# Substitutions in a minibinder against a helix-turn-helix transcriptional regulator

Our target is a helix-turn-helix transcriptional regulator from the Rhizobium/Agrobacterium group.

Target sequence: MTALRAARALAGLSQDELAALAGVSRQIVARIEKGETNILVEAIEKVRVALENQGVVFIDGAAGHGPAVAMSRSDR

Starting minibinder: SRKAKVERVFDVLYEIYNEIRREKGLSSEPVSKKEFREVQKEIKEEDKGYIDSLFAEGKYEEIVLFGDEGAFVFPAKD

Computed backbone of the complex, before any changes:
């Protein structure tokens, strides 16, 4: 799951920090970032929500453009 | 710092770029960071209008845009 790996980098979090925020193990974060397909959707959603709580925005792809992840402005 | 964050994000995206190339069987060796910067320049030209429209919303500090071969970071211009 390359989008989540990029999102973690945007948030400035280690895998351990993201795991703590999401309430999952660090091994789960590492497996998600490797693109493993045998991970519960609930765990993926916890990680995504934790990143959103840190200011990450997930932007769906559109015609002619792939998806994006963005960091919200700190002065909102 | 914001500059340090952008550099860290760039390094992660460089790793992803080389991982995707290996998975597709395009190369057994990683490309150089110089080559990756050249690819990034081409992507920025192709997607400039879309990226500008996203930044025009006024909500974002940095954007990572995903394509078929990798992802690329765009900091807001200040």
């Amino acid at each position: 799951m390359t989008a989540l790996r990029a999102a973690r980098a945007l948030a400035g979090l280690s895998q351990d920090e993201l795991a703590a925020l999401a309430g999952v193990s660090r091994q789960i974060v590492a497996r998600i970032e490797k693109g493993e397909t045998n991970i519960l959707v609930e765990a993926i959603e916890k990680v995504r929500v934790a990143l959103e709580n840190q200011g990450v925005v997930f932007i769906d792809g559109a015609a002619g453009h792939g998806p994006a992840v963005a960091m919200s402005r700190s002065d909102r | 710092s914001r500059k340090a964050k952008v550099e860290r994000v760039f390094d992660v995206l460089y790793e992803i770029y080389n991982e995707i190339r290996r998975e597709k069987g395009l190369s057994s060796e990683p490309v150089s960071k110089k080559e990756f910067r050249e690819v990034q320049k081409e992507i920025k030209e192709e997607d400039k209008g879309y990226i500008d429209s996203l930044f025009a919303e006024g909500k974002y500090e940095e954007i990572v845009l995903f394509g078929d071969e990798g992802a690329f970071v765009f900091p807001a211009k200040d």

Every structure and outcome here is a computed prediction, with no affinity measurement behind it.

## Step 1: V9W

We begin in the binder's first helix with V9W, and predicted binding is about the same. Tryptophan rests against the target's A9 and L10, as valine does. Nearby, binder K5 loses target L10, and binder E15 and I16 lose target R5. The larger side chain finds no new partner, and the starting design remains our template, the best so far.

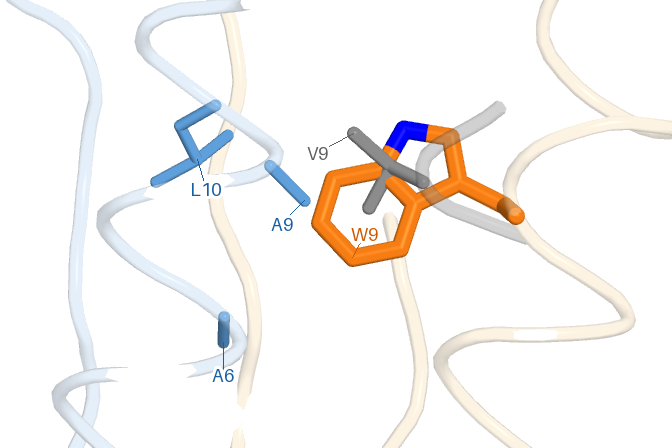
V9W beside target A6, A9 and L10, with the old side chain gray, the new one orange and target residues blue. Only one of the repeated predictions is pictured each time, with dashes for its possible hydrogen bonds; the description keeps to bonds found in a majority of the models.

## Step 2: Y60Q/E61Q

Y60Q/E61Q, where a binder loop enters the first strand, makes predicted binding far weaker. In the template, Y60 covers target V57, I59 and A70, while E61 pairs its backbone with target M71 and lies against R73. The variant cannot be placed reliably. It lacks both an aromatic ring and a negative charge, and we cannot separate their effects here.

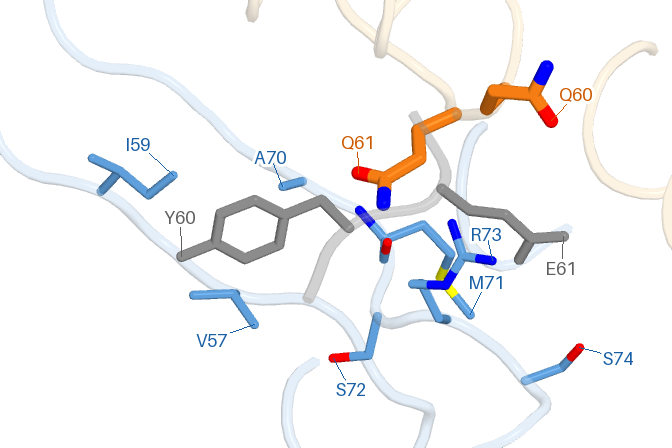
Y60Q/E61Q laid onto the earlier design's pose, with target V57, I59, A70, M71 and R73.

## Step 3: G58Y

With G58Y, in that same loop, the design is much less likely to bind, by the model. Glycine only grazes target R73, and the variant has no dependable docked position. Lost contacts hardly explain this; perhaps the loop needs a backbone shape that glycine adopts most easily.

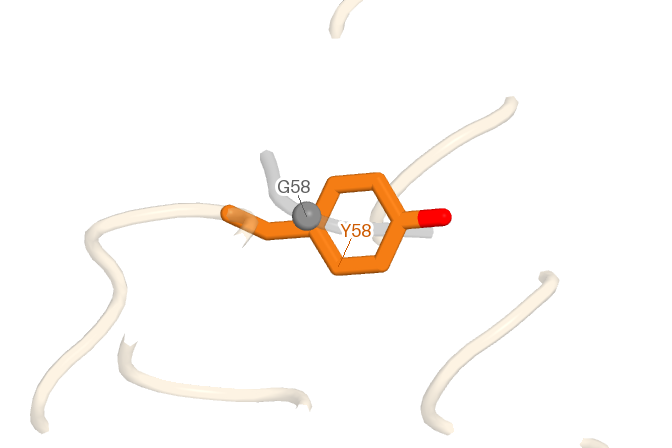
G58Y, with no target residue near enough to draw.

## Step 4: K59F/F66A

Now take K59F/F66A, in the loop and first strand, which is expected to reduce affinity sharply. Binder K59 originally shares a backbone hydrogen bond with target R73, and binder F66 nestles among target T2, A3, P67 and V69. Afterwards the model settles on no clear arrangement. Either substitution, or both, could be responsible.

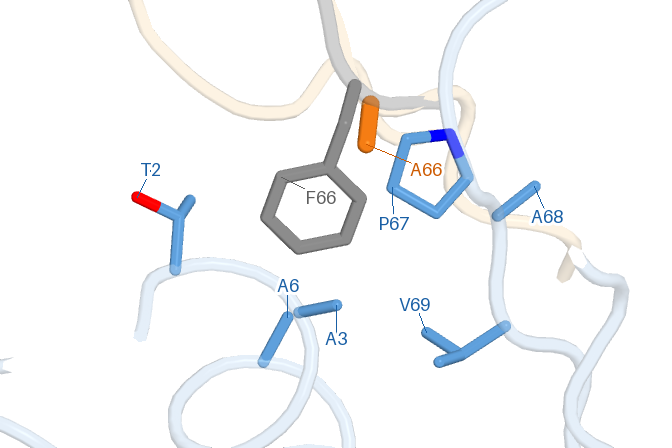
F66A among target T2, A3, A6, P67, A68 and V69.

## Step 5: Y50Q/Y60D

Y50Q/Y60D replaces tyrosines in the second helix and the loop, and predicted binding is much weaker. Binder Y50 normally leans on target H65, and binder Y60 on target V57, I59 and A70; the new contacts are too uncertain to read. Aspartate should suit that nonpolar patch poorly, though this pair does not isolate it.

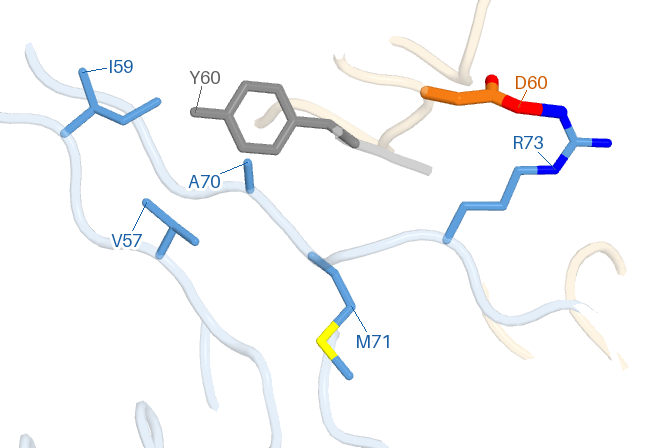
Y60D near target V57, I59, A70, M71 and R73.

## Step 6: V64Y

In the first strand, V64Y is expected to reduce affinity greatly. Valine touches target L10 and V69. Tyrosine keeps L10 and the backbone hydrogen bond to V69, but no longer packs against V69, and binder E15 loses its salt bridge to target R5. The ring may be too large for this spot.

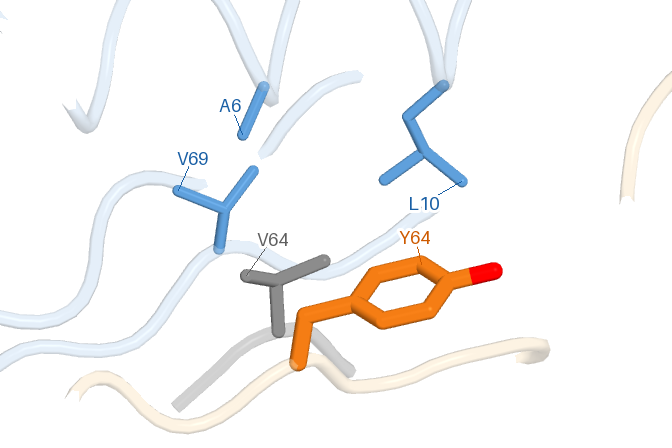
V64Y with target A6, L10 and V69.

## Step 7: Y50F

Y50F removes a hydroxyl in the second helix, and predicted binding is stronger. Either ring sits against target H65, but the surroundings shift: binder L54 takes over from Y60 at target I59, and binder V64 loses its packing with target V69. A less polar ring may let the helix settle more favorably. We carry Y50F forward in the template.

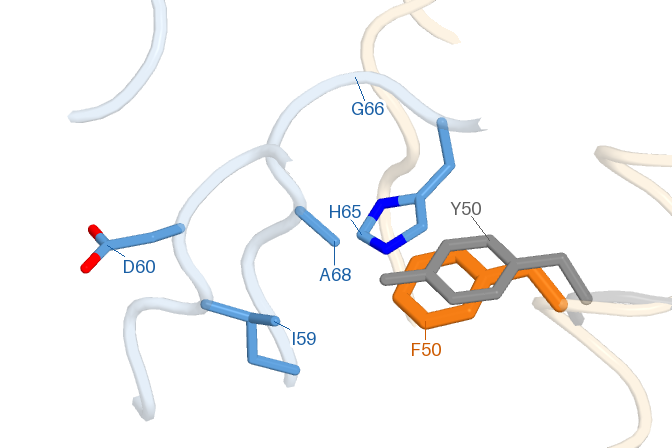
Y50F alongside target I59, D60, H65, G66 and A68.

## Step 8: E62I

Add E62I, in the first strand, and the design is more likely to bind, by the model. The backbone hydrogen bond to target M71 stays, and isoleucine now reaches target L10, which binder V64 gives up. Binder R8 gains hydrogen bonds to the backbone of target A9 and L10, although binder R2 comes near the like-charged target R73.

Why might this help? Isoleucine favors strands, and it is plausibly a better neighbor for leucine and methionine than a carboxylate is. E62I joins Y50F in the template.

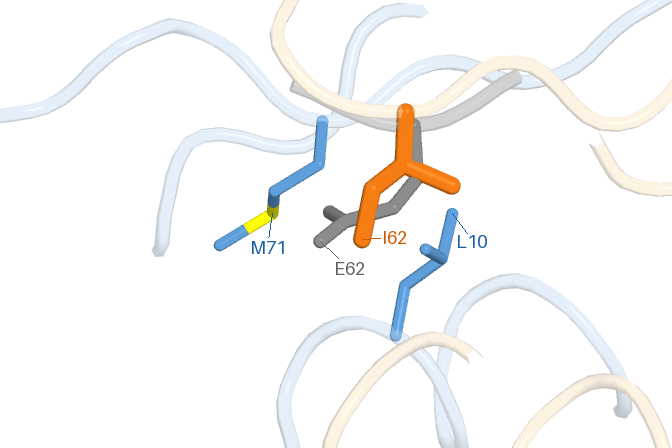
E62I next to target L10 and M71.

## Step 9: F66L

Further along the strand, F66L leaves predicted binding essentially unchanged. Leucine retains target A3 and P67, including the backbone hydrogen bond, but loses T2 and V69, while binder V64 regains target L10. So an aromatic ring seems optional here. The template keeps F66.

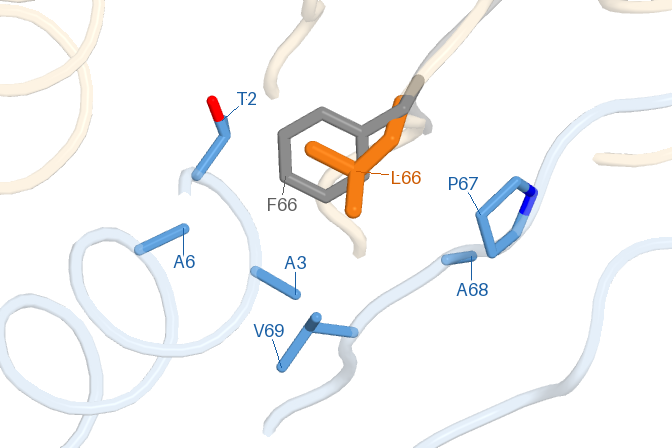
F66L surrounded by target T2, A3, A6, P67, A68 and V69.

## Step 10: E61R

E61R reverses a charge at the start of the strand, and predicted binding becomes far weaker. The backbone still pairs with target M71, but the packing shifts from target M71 and R73 to S72 and R73. Binder R8 also loses its hydrogen bond to target L10. A reasonable inference is that the positive R73 prefers an acidic neighbor.

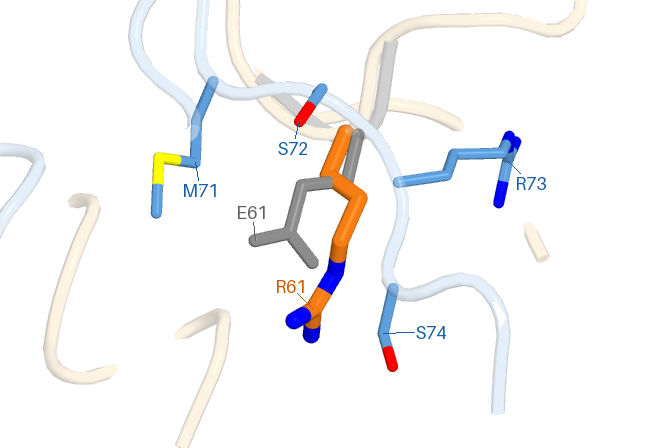
E61R beside target M71, S72, R73 and S74.

## Step 11: I16Q

Back in the first helix, I16Q is expected to have little effect on affinity. Glutamine lies against target T2 and R5 just as isoleucine does, though binder V12 loses target A9. Both of glutamine's partners have polar groups, which may explain the tolerance. We stay with I16.

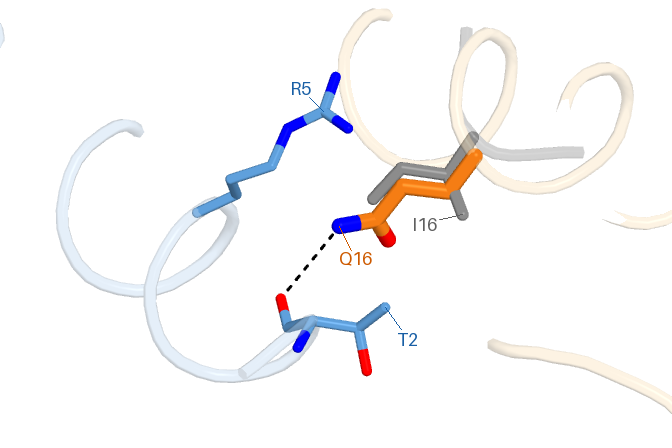
I16Q with target T2 and R5.

## Step 12: V64W

V64W, in the first strand, makes the design far less likely to bind, by the model. Valine packs against target V69 in the current template; tryptophan meets target A6 instead, while keeping the backbone bond to V69. Binder R8 loses its hydrogen bonds to target A9 and L10, and binder I16 loses target T2. As with tyrosine, bulk here seems to disturb the binder's first helix.

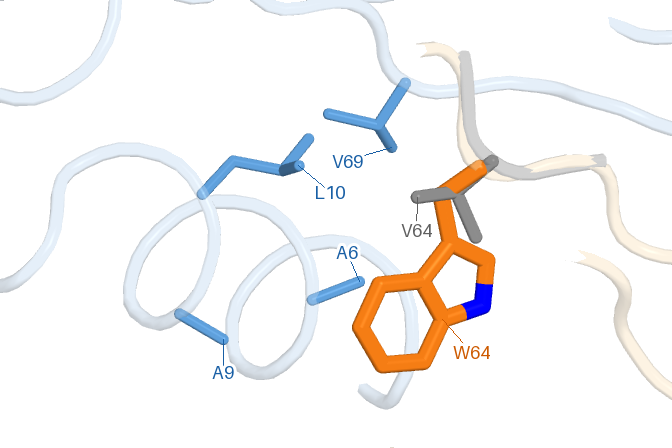
V64W near target A6, A9, L10 and V69.

## Step 13: E45K

E45K reverses a charge in the second helix, and predicted binding holds about level. Neither residue makes a lasting contact with the target, which probably explains the indifference. The template is unchanged.

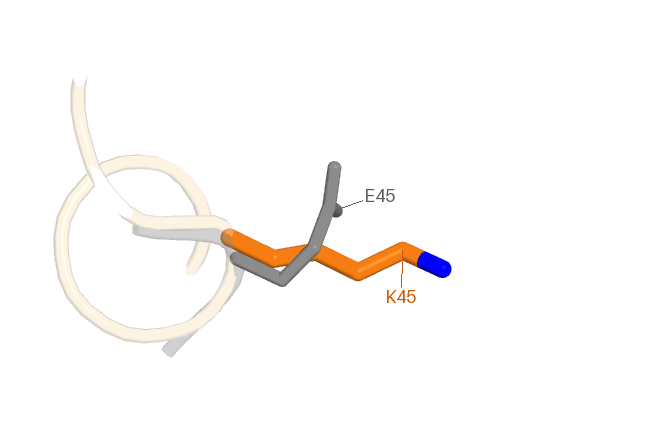
E45K, with no target residue within drawing distance.

## Step 14: D78S

At the binder's C terminus, D78S leaves the design about as likely to bind, by the model. Aspartate's salt bridge with target R73 gives way to a backbone hydrogen bond with the same residue. That may compensate, or a salt bridge at a chain end may simply be worth little. We retain D78.

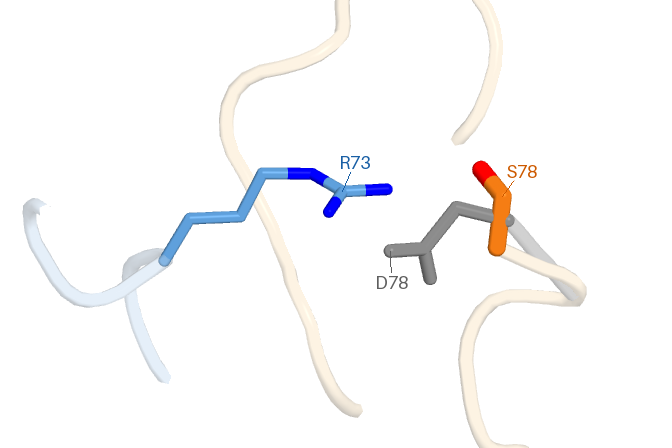
D78S beside target R73.

## Step 15: V12W/F50Q

V12W/F50Q alters the first and second helices, and predicted binding is weaker. Valine touches target R5 and A9, whereas tryptophan covers T2, R5 and A6. Glutamine keeps target H65 and adds G64, hydrogen bonding to its backbone, and binder K5 reaches target M71.

But notice the cost: binder I16 loses target T2 and R5, and binder E19 loses its salt bridge to R5. Tryptophan may be crowding out its neighbors, although we cannot assign the outcome to either substitution alone.

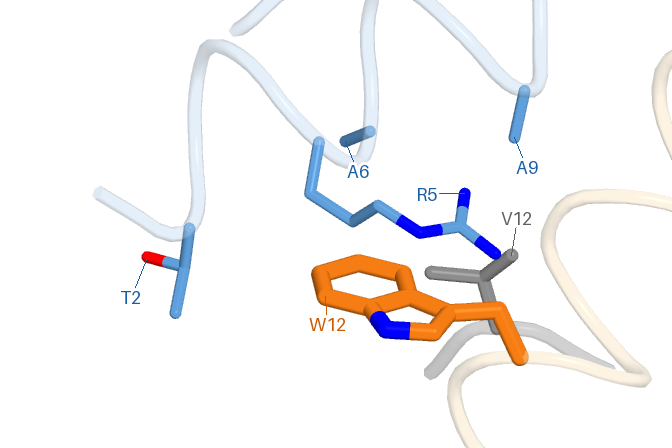
V12W among target T2, R5, A6 and A9.

## Step 16: E61W

At the start of the strand, E61W is expected to reduce affinity substantially. Like glutamate, tryptophan touches target M71 and R73 and preserves the backbone pairing. Binder R8 loses its hydrogen bond to target L10, while binder V64 picks up L10. These small shifts hardly explain so large an effect; the missing negative charge, shared with E61R, may matter more.

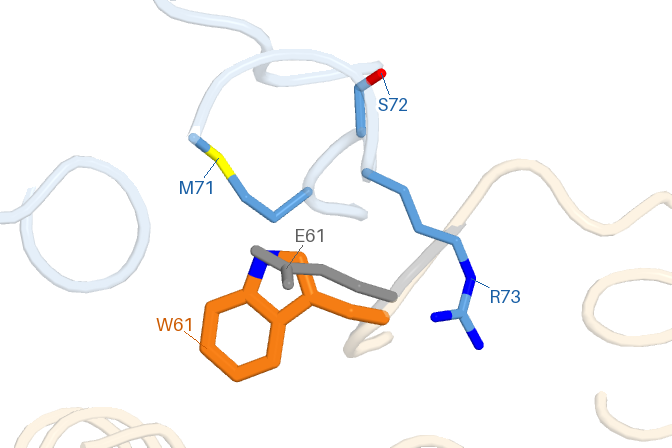
E61W with target M71, S72 and R73.

## Step 17: F66T

With F66T in the first strand, predicted binding is much as before. Threonine gives up the ring's packing against target T2, P67 and V69, keeping A3. It preserves the backbone pairing with P67 and adds a side-chain hydrogen bond to that backbone. As with leucine, the pairing may count for more than the ring. F66 stays in the template.

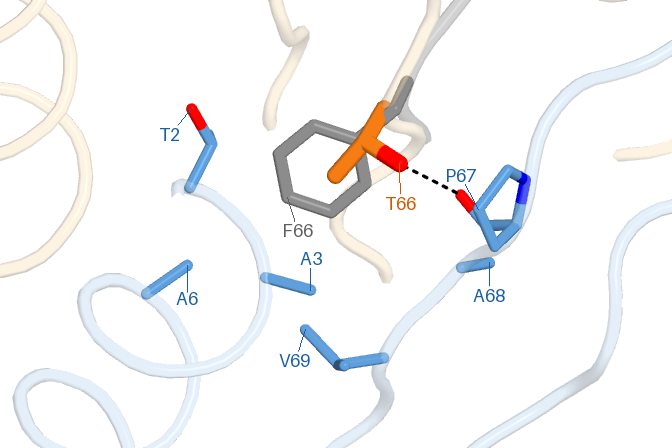
F66T amid target T2, A3, A6, P67, A68 and V69.

## Step 18: D47H/A71G

D47H/A71G, in the second helix and second strand, is expected to enhance affinity. Binder residue 47 only brushes target G64 and H65, before and after, and binder residue 71 has no persistent target contact either way. Elsewhere, binder K5 gains target M71 and binder F66 gains target A68. The benefit may be indirect, and neither substitution can claim it alone. Both enter the template.

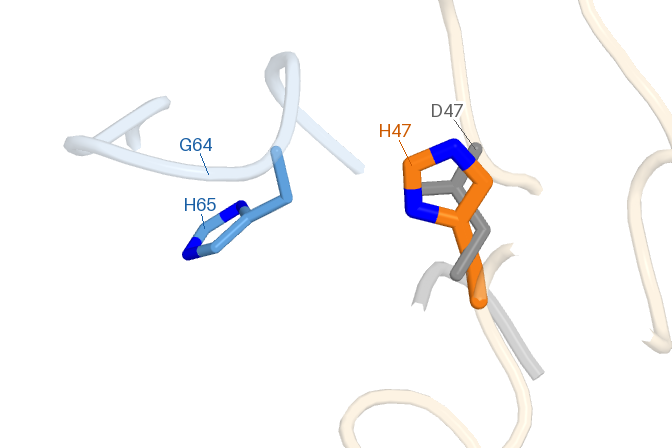
D47H near target G64 and H65.

## Step 19: K5N/G58S

K5N/G58S, in the first helix and the loop, gives far weaker predicted binding. In the template, K5 lies against target M71 and G58 scarcely reaches target R73; the variant finds no convincing placement. Losing glycine may again strain the loop, but the shorter side chain at position 5 could also contribute. We keep neither substitution.

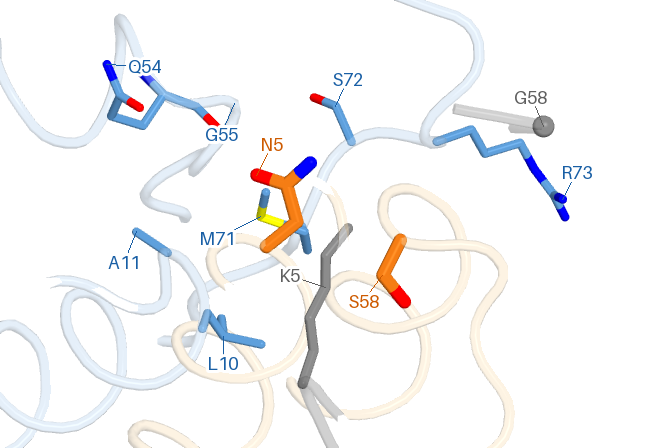
K5N/G58S laid onto the earlier design's pose, with target residues including L10, M71 and R73.

## The resulting design: D47H/Y50F/E62I/A71G

The best design overall is the template from step 18. Its interface is modelled with confidence, and its predicted binding is far stronger than the starting design's.

Final sequence: SRKAKVERVFDVLYEIYNEIRREKGLSSEPVSKKEFREVQKEIKEEHKGFIDSLFAEGKYEIIVLFGDEGGFVFPAKD

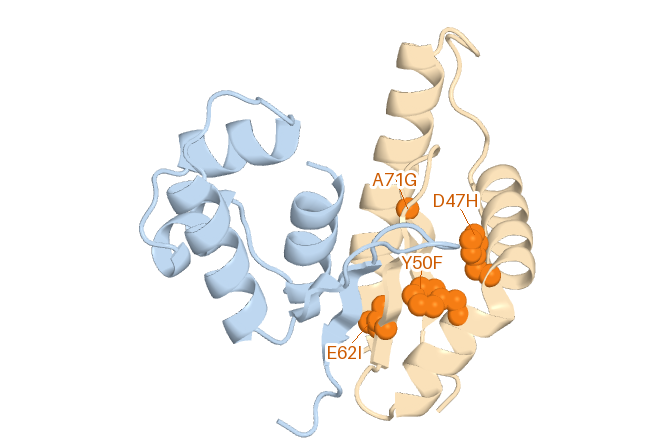
The whole final complex, with the target pale blue, the binder pale orange and side chains that differ from the start as orange spheres.

## What this target wants from a binder

So what do the predictions favor? First, a binder strand whose residues 61, 62, 64 and 66 pair with the target's backbone at M71, V69 and P67. Along it they favor glutamate at 61, beside target R73; isoleucine at 62, against target L10 and M71; and a compact valine at 64. Position 66 is more forgiving, accepting phenylalanine, leucine or threonine.

Second, they favor nonpolar cover around that strand. Binder F50 meets target H65 and fares better than tyrosine, while binder L54 and Y60 together cover target V57, I59 and A70. Binder H47 and G71 are favored as a pair, for reasons the contacts leave open.

Third, the preferred model lays the binder's first helix along the target's N-terminal helix. Binder V9 and V12 supply small hydrophobic side chains, R8 bonds to the target's backbone, and E15 and E19 form salt bridges with target R5. Tryptophan at binder position 9 and glutamine at 16 are tolerated.

The predictions argue against large aromatics at binder position 64, giving up the acid at 61, and replacing G58. Polar replacements for Y60 also look risky, although they appear only in paired substitutions. And remember that intact backbone pairing is not enough: variants at 61 and 64 keep theirs and are still predicted to bind far more weakly.